# Shaping an antibody against chorismate mutase

Chorismate mutase is an enzyme that converts chorismate to prephenate on the route to phenylalanine and tyrosine. Our target is a bacterial version, and the site centres on its C-terminal stretch, a short helix followed by a tail, along with neighbouring loops and strands.

Target sequence: MAALRGATTLDADTREQVLDRTTELLRELLGRNGLTSSDVVSLLFTATDDVRSEFPAAAVRAAGIADVPMLCARELAIQGGSGIPLCVRVMAHVTTDRPRQELRHPYLRGASQLRSDLPE

The binder is an antibody Fv, made of a heavy and a light variable domain.

Starting design: VH: QVQLVQSGAEVKKPGSSVKVSCKASGGTSSNYRINWVRQAPGQGLEWMGGIVPTTGRTNYAQKFQGRVTITADKSTSTAYMELSSLRSEDTAVYYCARLEYSFDGEYAFMGVWGQGTTVTVSS VL: QSVLTQPPSASGTPGQRVTISCSGSSSKSGIYLFNWYQQLPGTAPKLLIYDNNKRYSGVPDRFSGSKSGTSASLAISGLQSEDEADYYCAAFDAYLRENVFGGGIKLTVL

A model of the two together, with the target as the first chain:
């Protein structure tokens, strides 16, 4: 069992972008780690307060993931929160044989500035 | 606390290469990225590239692509930066810096810096 | 050629509040998160502020950071003579995929 993290940004708060960008994030999360949908145990999404048009979890079916427990939550705005706008994050618990240091955690689009240490 | 100790000053001729070392001591080390930043006399800071020592993954600033090679030796907790085809404008202080992470691990920043290595390129 | 632009110098007197600025080139550069460094003469840079407004461990609370759009500011209240240094803003540019620094600003305490 391992945990994966990832993040992406939208250009605008629209249902279409929430779905498209979250689907992209989920596909990169699985693909970069050599996983299929059957390896996913649970999903937790967060979104910044300026994301209001759709639940990120609605993209799960589009990414080919079925029957997985999931939650959406608001990103905490501690001290005004992060300066990064329109950000969707994911934490996934997965089954994998990869050691922790070989796991890939995709930080896409504008979210890449959060973790400049992570490869694309 | 984590400290980064760099190798000593170098004087080099144009066309040669220099290899600067950066040894980490103290703290827990294994997955932290090491960045290299240089500063020419009277000038600002300039990022050159970095390495994740545990995986060997590197990235380089476009300006230095093809001239810089960054490596690491996990057994000695030491990173190296080699700059080839030296020119007089490569005269600078070369710093290594180690990334740290915010409490929740969601933001990475250069919190720990080495003391700097002066490289002088003269003919 | 810096993606981040800083004026070359600033000054203040002891006890004053000074604000040091940093401007990104455009919103399409993808720069939203700024770090600030202090460099005393002859020493390595020291991190003051990360993630726009968060103070690094050991940094006095008279240092504060803020951001508006693609611009960032470092404020120093209760200015002291030891605050005389060079100050750099920094960020990771998601389009360039590079860490970038402003040109630096020399703060003189009069």

Numbering runs sequentially along each chain and follows no antibody scheme. Binder residues are labelled heavy or light, and all others belong to the target. Each variant is compared with the parent sequence, the best design up to that point. Every structure and change in binding here comes from computation, not measurement.

## 1. Heavy Y101F

With heavy Y101F, the binder is predicted to bind far less readily. Heavy Tyr101, in CDR-H3, rests against the target's Arg115 and Asp117 and hydrogen-bonds to the aspartate. Phenylalanine keeps the ring but lacks the hydroxyl, which suggests that this parent depends on a polar partner for Asp117. The variant cannot be placed reliably on the target, so that remains an inference. The edit is dropped.

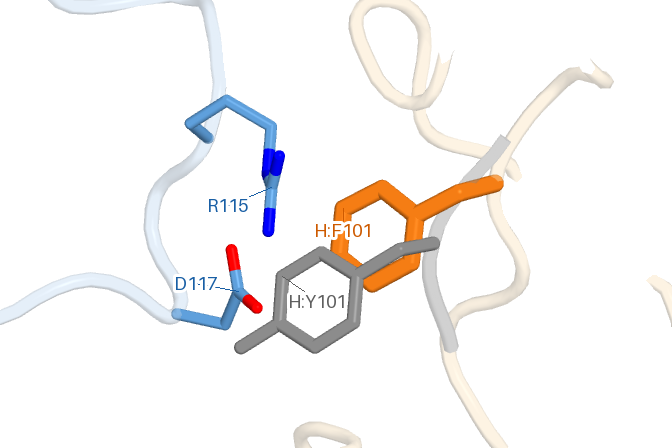
Heavy Y101F beside Arg115 and Asp117, with the old side chain gray, the new one orange and target residues blue. Each close-up shows one of several predicted models, with close polar atoms joined by dashes; only those that persist from model to model count as bonds in the text.

## 2. Heavy R57E, L99S and E106Q

The short version for heavy R57E, L99S and E106Q: likely far worse binding. In the parent, heavy Arg57 of CDR-H2 touches Pro119 near the like-charged Arg104. In CDR-H3, heavy Leu99 lies against Asp117, while heavy Glu106 forms salt bridges with Arg5 and Arg89 and a hydrogen bond with the target's Tyr107.

Neutral glutamine cannot keep those salt bridges, making E106Q a plausible culprit. With simultaneous edits and no trustworthy bound structure, though, the blame cannot be assigned. The parent sequence stays.

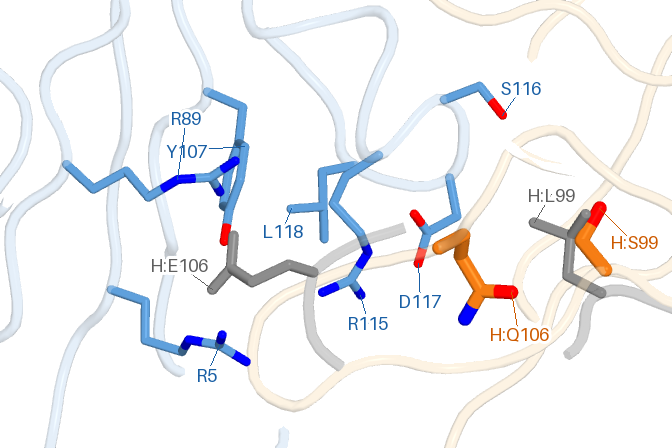
Heavy E106Q and L99S laid onto the parent's pose, with target residues including Arg5, Arg89, Tyr107 and Asp117.

## 3. Heavy L99N, D104W and G105D

Against the parent sequence, heavy L99N, D104W and G105D give far worse predicted binding. Heavy Asp104 and Gly105 use their backbones to hydrogen-bond with Arg5, and the glycine also reaches Arg115. Adding bulky tryptophan and replacing flexible glycine may distort this part of CDR-H3, while L99N alters the surface facing Asp117. No dependable pose emerges to confirm this, and none of the edits is kept.

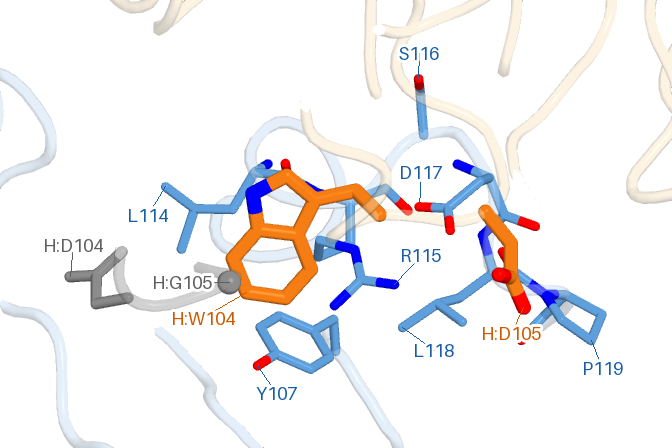
Heavy D104W and G105D overlaid on the parent's pose, with the target's Tyr107 and Leu114 through Pro119.

## 4. Light G30R

All told, the light G30R variant is expected to bind more strongly. Light Gly30, in CDR-L1, makes a backbone hydrogen bond to Gln113, whereas the arginine only grazes that residue. Light Tyr32 loses its packing against Gln113 and light Leu33 its backbone bond to it, while light Lys67 gains contact with Gly83. These shifts do not readily explain the improvement. G30R joins the parent sequence.

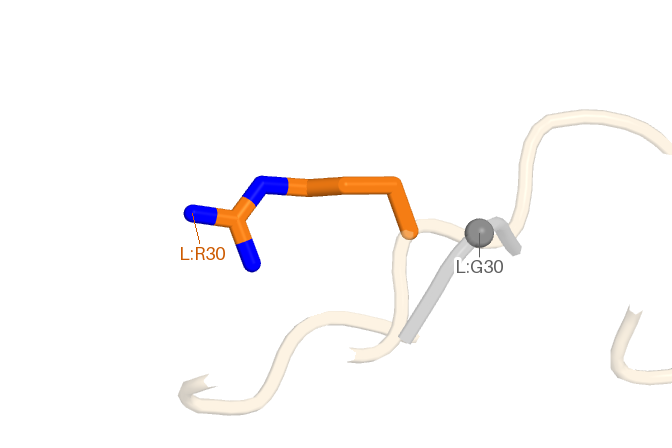
Light G30R, with no target residue near enough to be drawn.

## 5. Heavy R33V and L99E

As for heavy R33V with L99E, the prediction is much looser binding. Heavy Arg33, in CDR-H1, and heavy Leu99 both sit against Asp117. The edits remove a positive charge and add a negative one beside this aspartate, so repulsion is a reasonable guess, although the variant's placement is too uncertain to show it. Both are discarded.

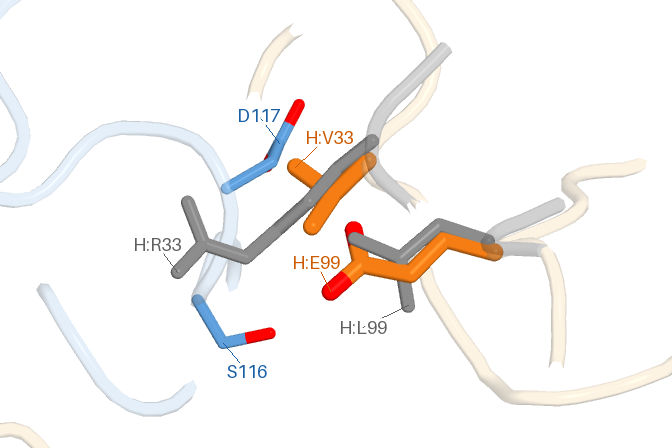
Heavy L99E and R33V laid onto the parent's pose beside the target's Ser116 and Asp117.

## 6. Light N99S

The light N99S variant loses predicted affinity. Light Asn99, in CDR-L3, just brushes Ser116, and the shorter serine makes no lasting contact. Elsewhere, light Arg30 gains a backbone hydrogen bond to Gln113, but light Lys67 loses its packing and hydrogen bond with Gly83. The cost may come from shorter reach or from that wider shift. The asparagine stays.

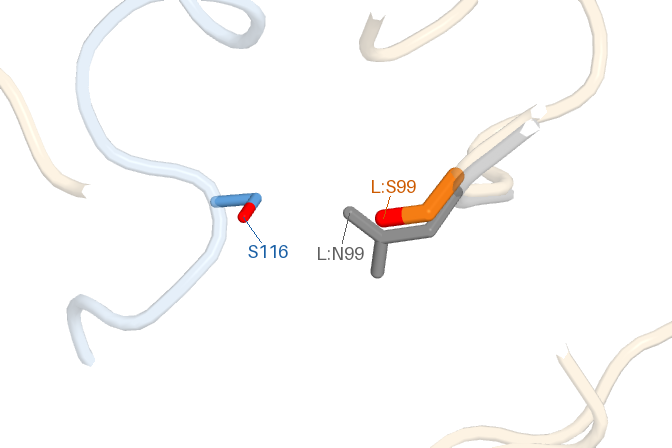
Light N99S next to the target's Ser116.

## 7. Heavy R57N and light I31V

With heavy R57N and light I31V, the binder is expected to engage the target far less readily. In the current parent, heavy Arg57 is still near Arg104 but forms a salt bridge with Glu120, which asparagine cannot do. Light Ile31 only skims Gln113, though trimming it could affect the shape of CDR-L1. No reliable complex is available to distinguish these explanations, and neither edit is kept.

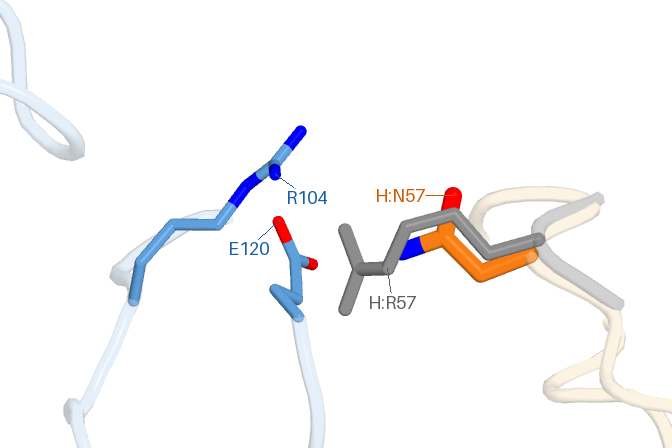
Heavy R57N overlaid on the parent's pose, with the target's Arg104 and Glu120.

## 8. Heavy L99H and light D51L

In short, heavy L99H with light D51L likely means far better binding. Where leucine simply lies against Asp117, heavy His99 touches both Ser116 and Asp117 and hydrogen-bonds to the serine. A polar ring seems well suited to this polar stretch. In CDR-L2, light Asp51 has no stable contact, and its leucine replacement lightly meets Gly80, Gly81 and Ser82.

Heavy Arg33 also gains a hydrogen bond to the Asp117 backbone, heavy Ala108 meets Asp117, and heavy Val52 meets Pro119. Some packing against Arg115 and Gly83 is lost. The histidine offers the more visible explanation, but neither edit is tested alone. Both carry forward.

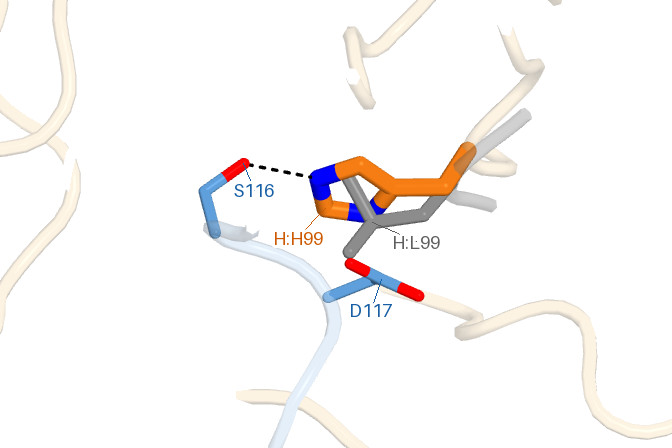
Heavy L99H beside the target's Ser116 and Asp117.

## 9. Heavy R33V and H99E, light N53K

Relative to the parent sequence, heavy R33V and H99E with light N53K are computed to bind far worse. Both heavy positions let go of the target, giving up their hydrogen bonds to Asp117 and Ser116. Heavy Tyr101 and Ala108 lose Asp117 too, while light position 53 touches Gly80 before and after. This retreat from Asp117 fits the charge repulsion proposed for variant 5. The parent is unchanged.

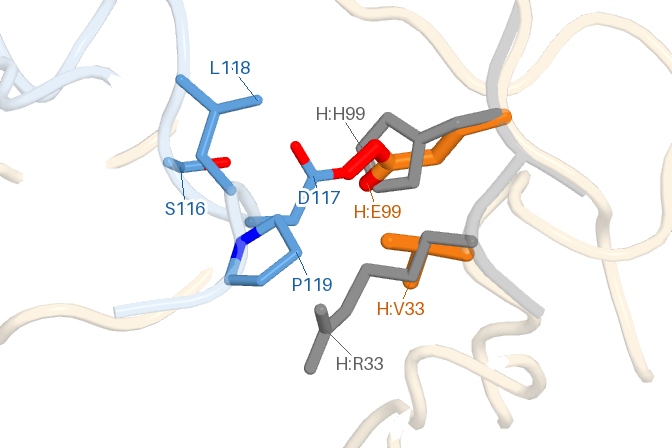
Heavy R33V and H99E with the target's Ser116 through Pro119.

## 10. Heavy A108S

Overall, the heavy A108S variant is predicted to bind about as well as its parent. This CDR-H3 position keeps its backbone pairing with Leu114, and the serine hydrogen-bonds to Asp117 and to the backbone of Ser116 and Asp117. However, heavy Arg33 and His99 lose their own bonds to that stretch, so the edit may merely exchange partners. It is not adopted.

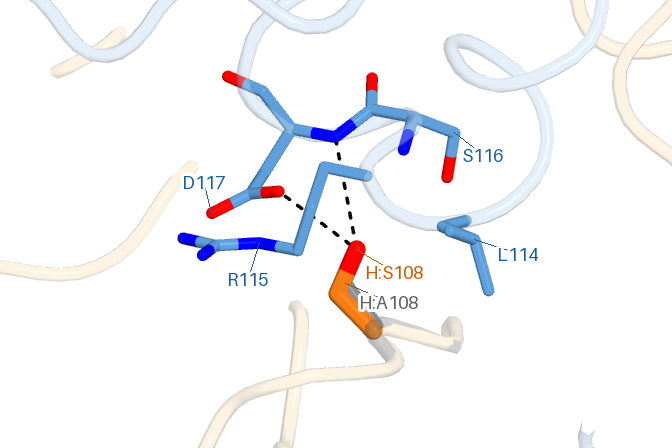
Heavy A108S with the target's Leu114 through Asp117.

## 11. Heavy V52N and light S29I

For heavy V52N with light S29I, modelled binding is much like the parent's. Heavy Val52, in CDR-H2, rests on Pro119, and asparagine gives up that contact. Heavy Arg57 also leaves the proline, but heavy Arg33 and Asn59 pick it up, perhaps compensating. Light position 29 goes from no regular contact to a faint one with Gly110. Neither edit carries forward.

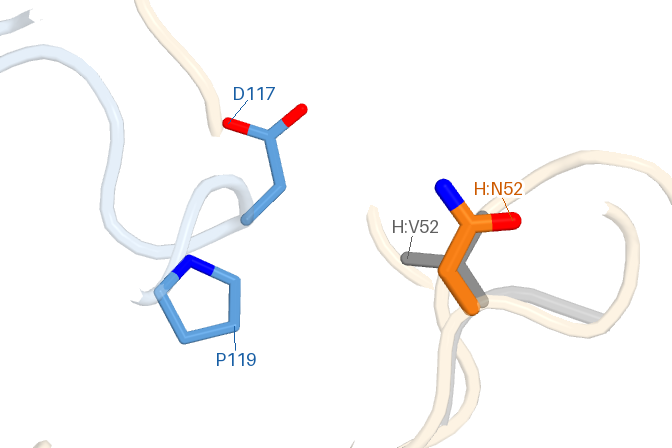
Heavy V52N near the target's Asp117 and Pro119.

## 12. Heavy R57N

The heavy R57N variant roughly keeps its predicted affinity. Asparagine still touches Pro119 and removes the positive charge beside Arg104, while heavy Val52 loses Pro119 and light Leu33 loses Ser82. Unlike in variant 7, the arginine has no Glu120 salt bridge to surrender and light Ile31 is intact. Either difference might explain the milder result. The parent retains arginine.

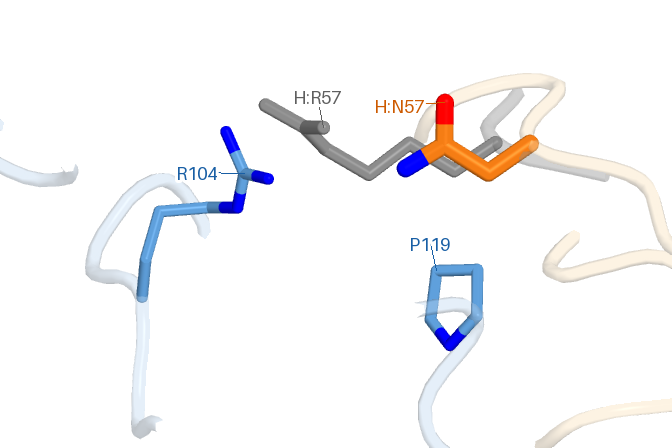
Heavy R57N with the target's Arg104 and Pro119.

## 13. Heavy R33A, V52L and A108K

Given heavy R33A, V52L and A108K, the binder is predicted to bind more readily. Heavy Lys108 preserves the backbone bonds to Leu114 and Ser116 and adds a salt bridge with Asp117, despite lying near positive Arg115. Heavy Ala33 still touches Asp117 without the arginine's hydrogen bond, and heavy Leu52 meets hydrophobic Leu118 in place of Pro119.

Heavy Glu106 gains contacts with Leu114 and Arg115, and light Asn99 bonds to the Ser116 backbone. Heavy Tyr101 releases Asp117, so that bond appears dispensable here. Lysine may take over as the aspartate's main partner, but the gain belongs to the edits as a group. All enter the parent sequence.

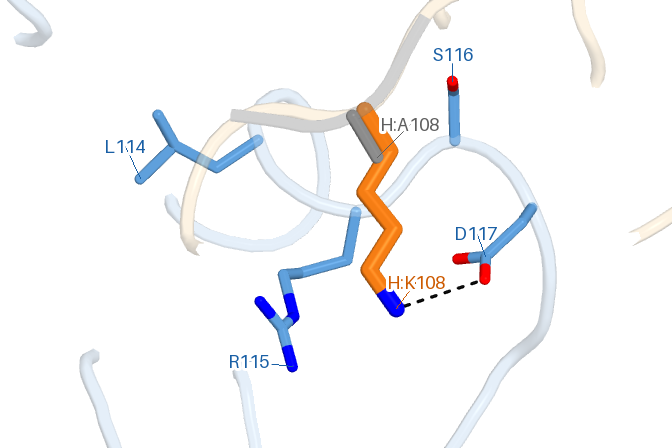
Heavy A108K with the target's Leu114, Arg115, Ser116 and Asp117.

## 14. Heavy T58W and H99D, light A94N

The verdict on heavy T58W and H99D with light A94N: likely far worse binding. H99D replaces the ring that bonds to Ser116 with a negative charge beside Asp117. The other edits enlarge residues at the margins, where heavy Thr58 grazes Leu118 and light Ala94 skims Arg109, Gly110, Ser112 and Gln113. Repulsion and crowding are both possible, but there is no credible pose to inspect. The edits are dropped.

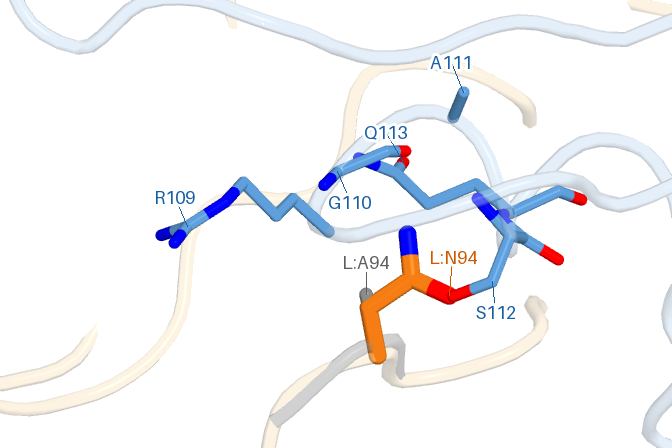
Light A94N laid onto the parent's pose beside the target's Arg109 through Gln113.

## What this target wants

The best design is variant 13, carrying heavy R33A, V52L, L99H and A108K with light G30R and D51L. It is predicted to bind far better than the start, and its interface is modelled with confidence.

Final design: VH: QVQLVQSGAEVKKPGSSVKVSCKASGGTSSNYAINWVRQAPGQGLEWMGGILPTTGRTNYAQKFQGRVTITADKSTSTAYMELSSLRSEDTAVYYCARHEYSFDGEYKFMGVWGQGTTVTVSS VL: QSVLTQPPSASGTPGQRVTISCSGSSSKSRIYLFNWYQQLPGTAPKLLIYLNNKRYSGVPDRFSGSKSGTSASLAISGLQSEDEADYYCAAFDAYLRENVFGGGIKLTVL

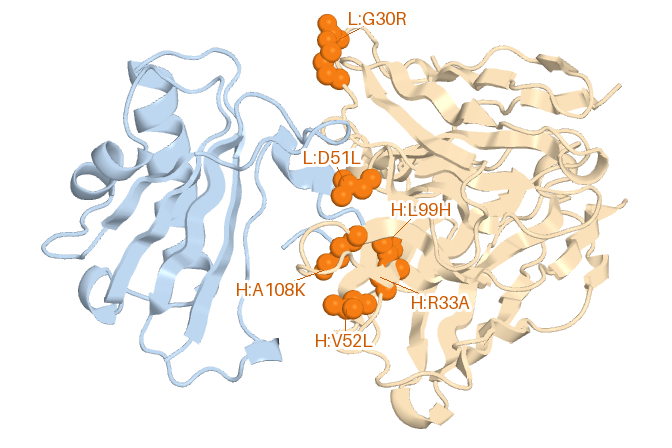
The final complex, with the target pale blue, the binder pale orange and side chains that differ from the start as orange spheres.

The predictions favor polar and positive partners for Ser116 and Asp117, supplied here by histidine at heavy 99 and lysine at heavy 108. With these present, a small residue is tolerated at heavy 33. The same CDR-H3 loop offers acidic heavy Glu106 to Arg5 and Arg89, and bonds through its backbone at heavy 104, 105 and 108.

Hydrophobic and aromatic side chains surround this core. Heavy Tyr107 and light Leu33 cover Leu114, heavy Leu52 meets Leu118, light Tyr32 lies on Ile84 and Pro85, and light Phe92 rests against the short helix. Single edits also favor arginine over glycine at light 30, asparagine over serine at light 99 and, at least in the starting design, tyrosine over phenylalanine at heavy 101.

Above all, the predictions argue against an acidic residue at heavy 99: every variant with one fares far worse, though each carries other edits too. Neutralizing heavy Glu106 or enlarging heavy 104 and 105 also looks risky, with the same caveat. Extra hydrogen bonds seem to offer little when they displace existing ones.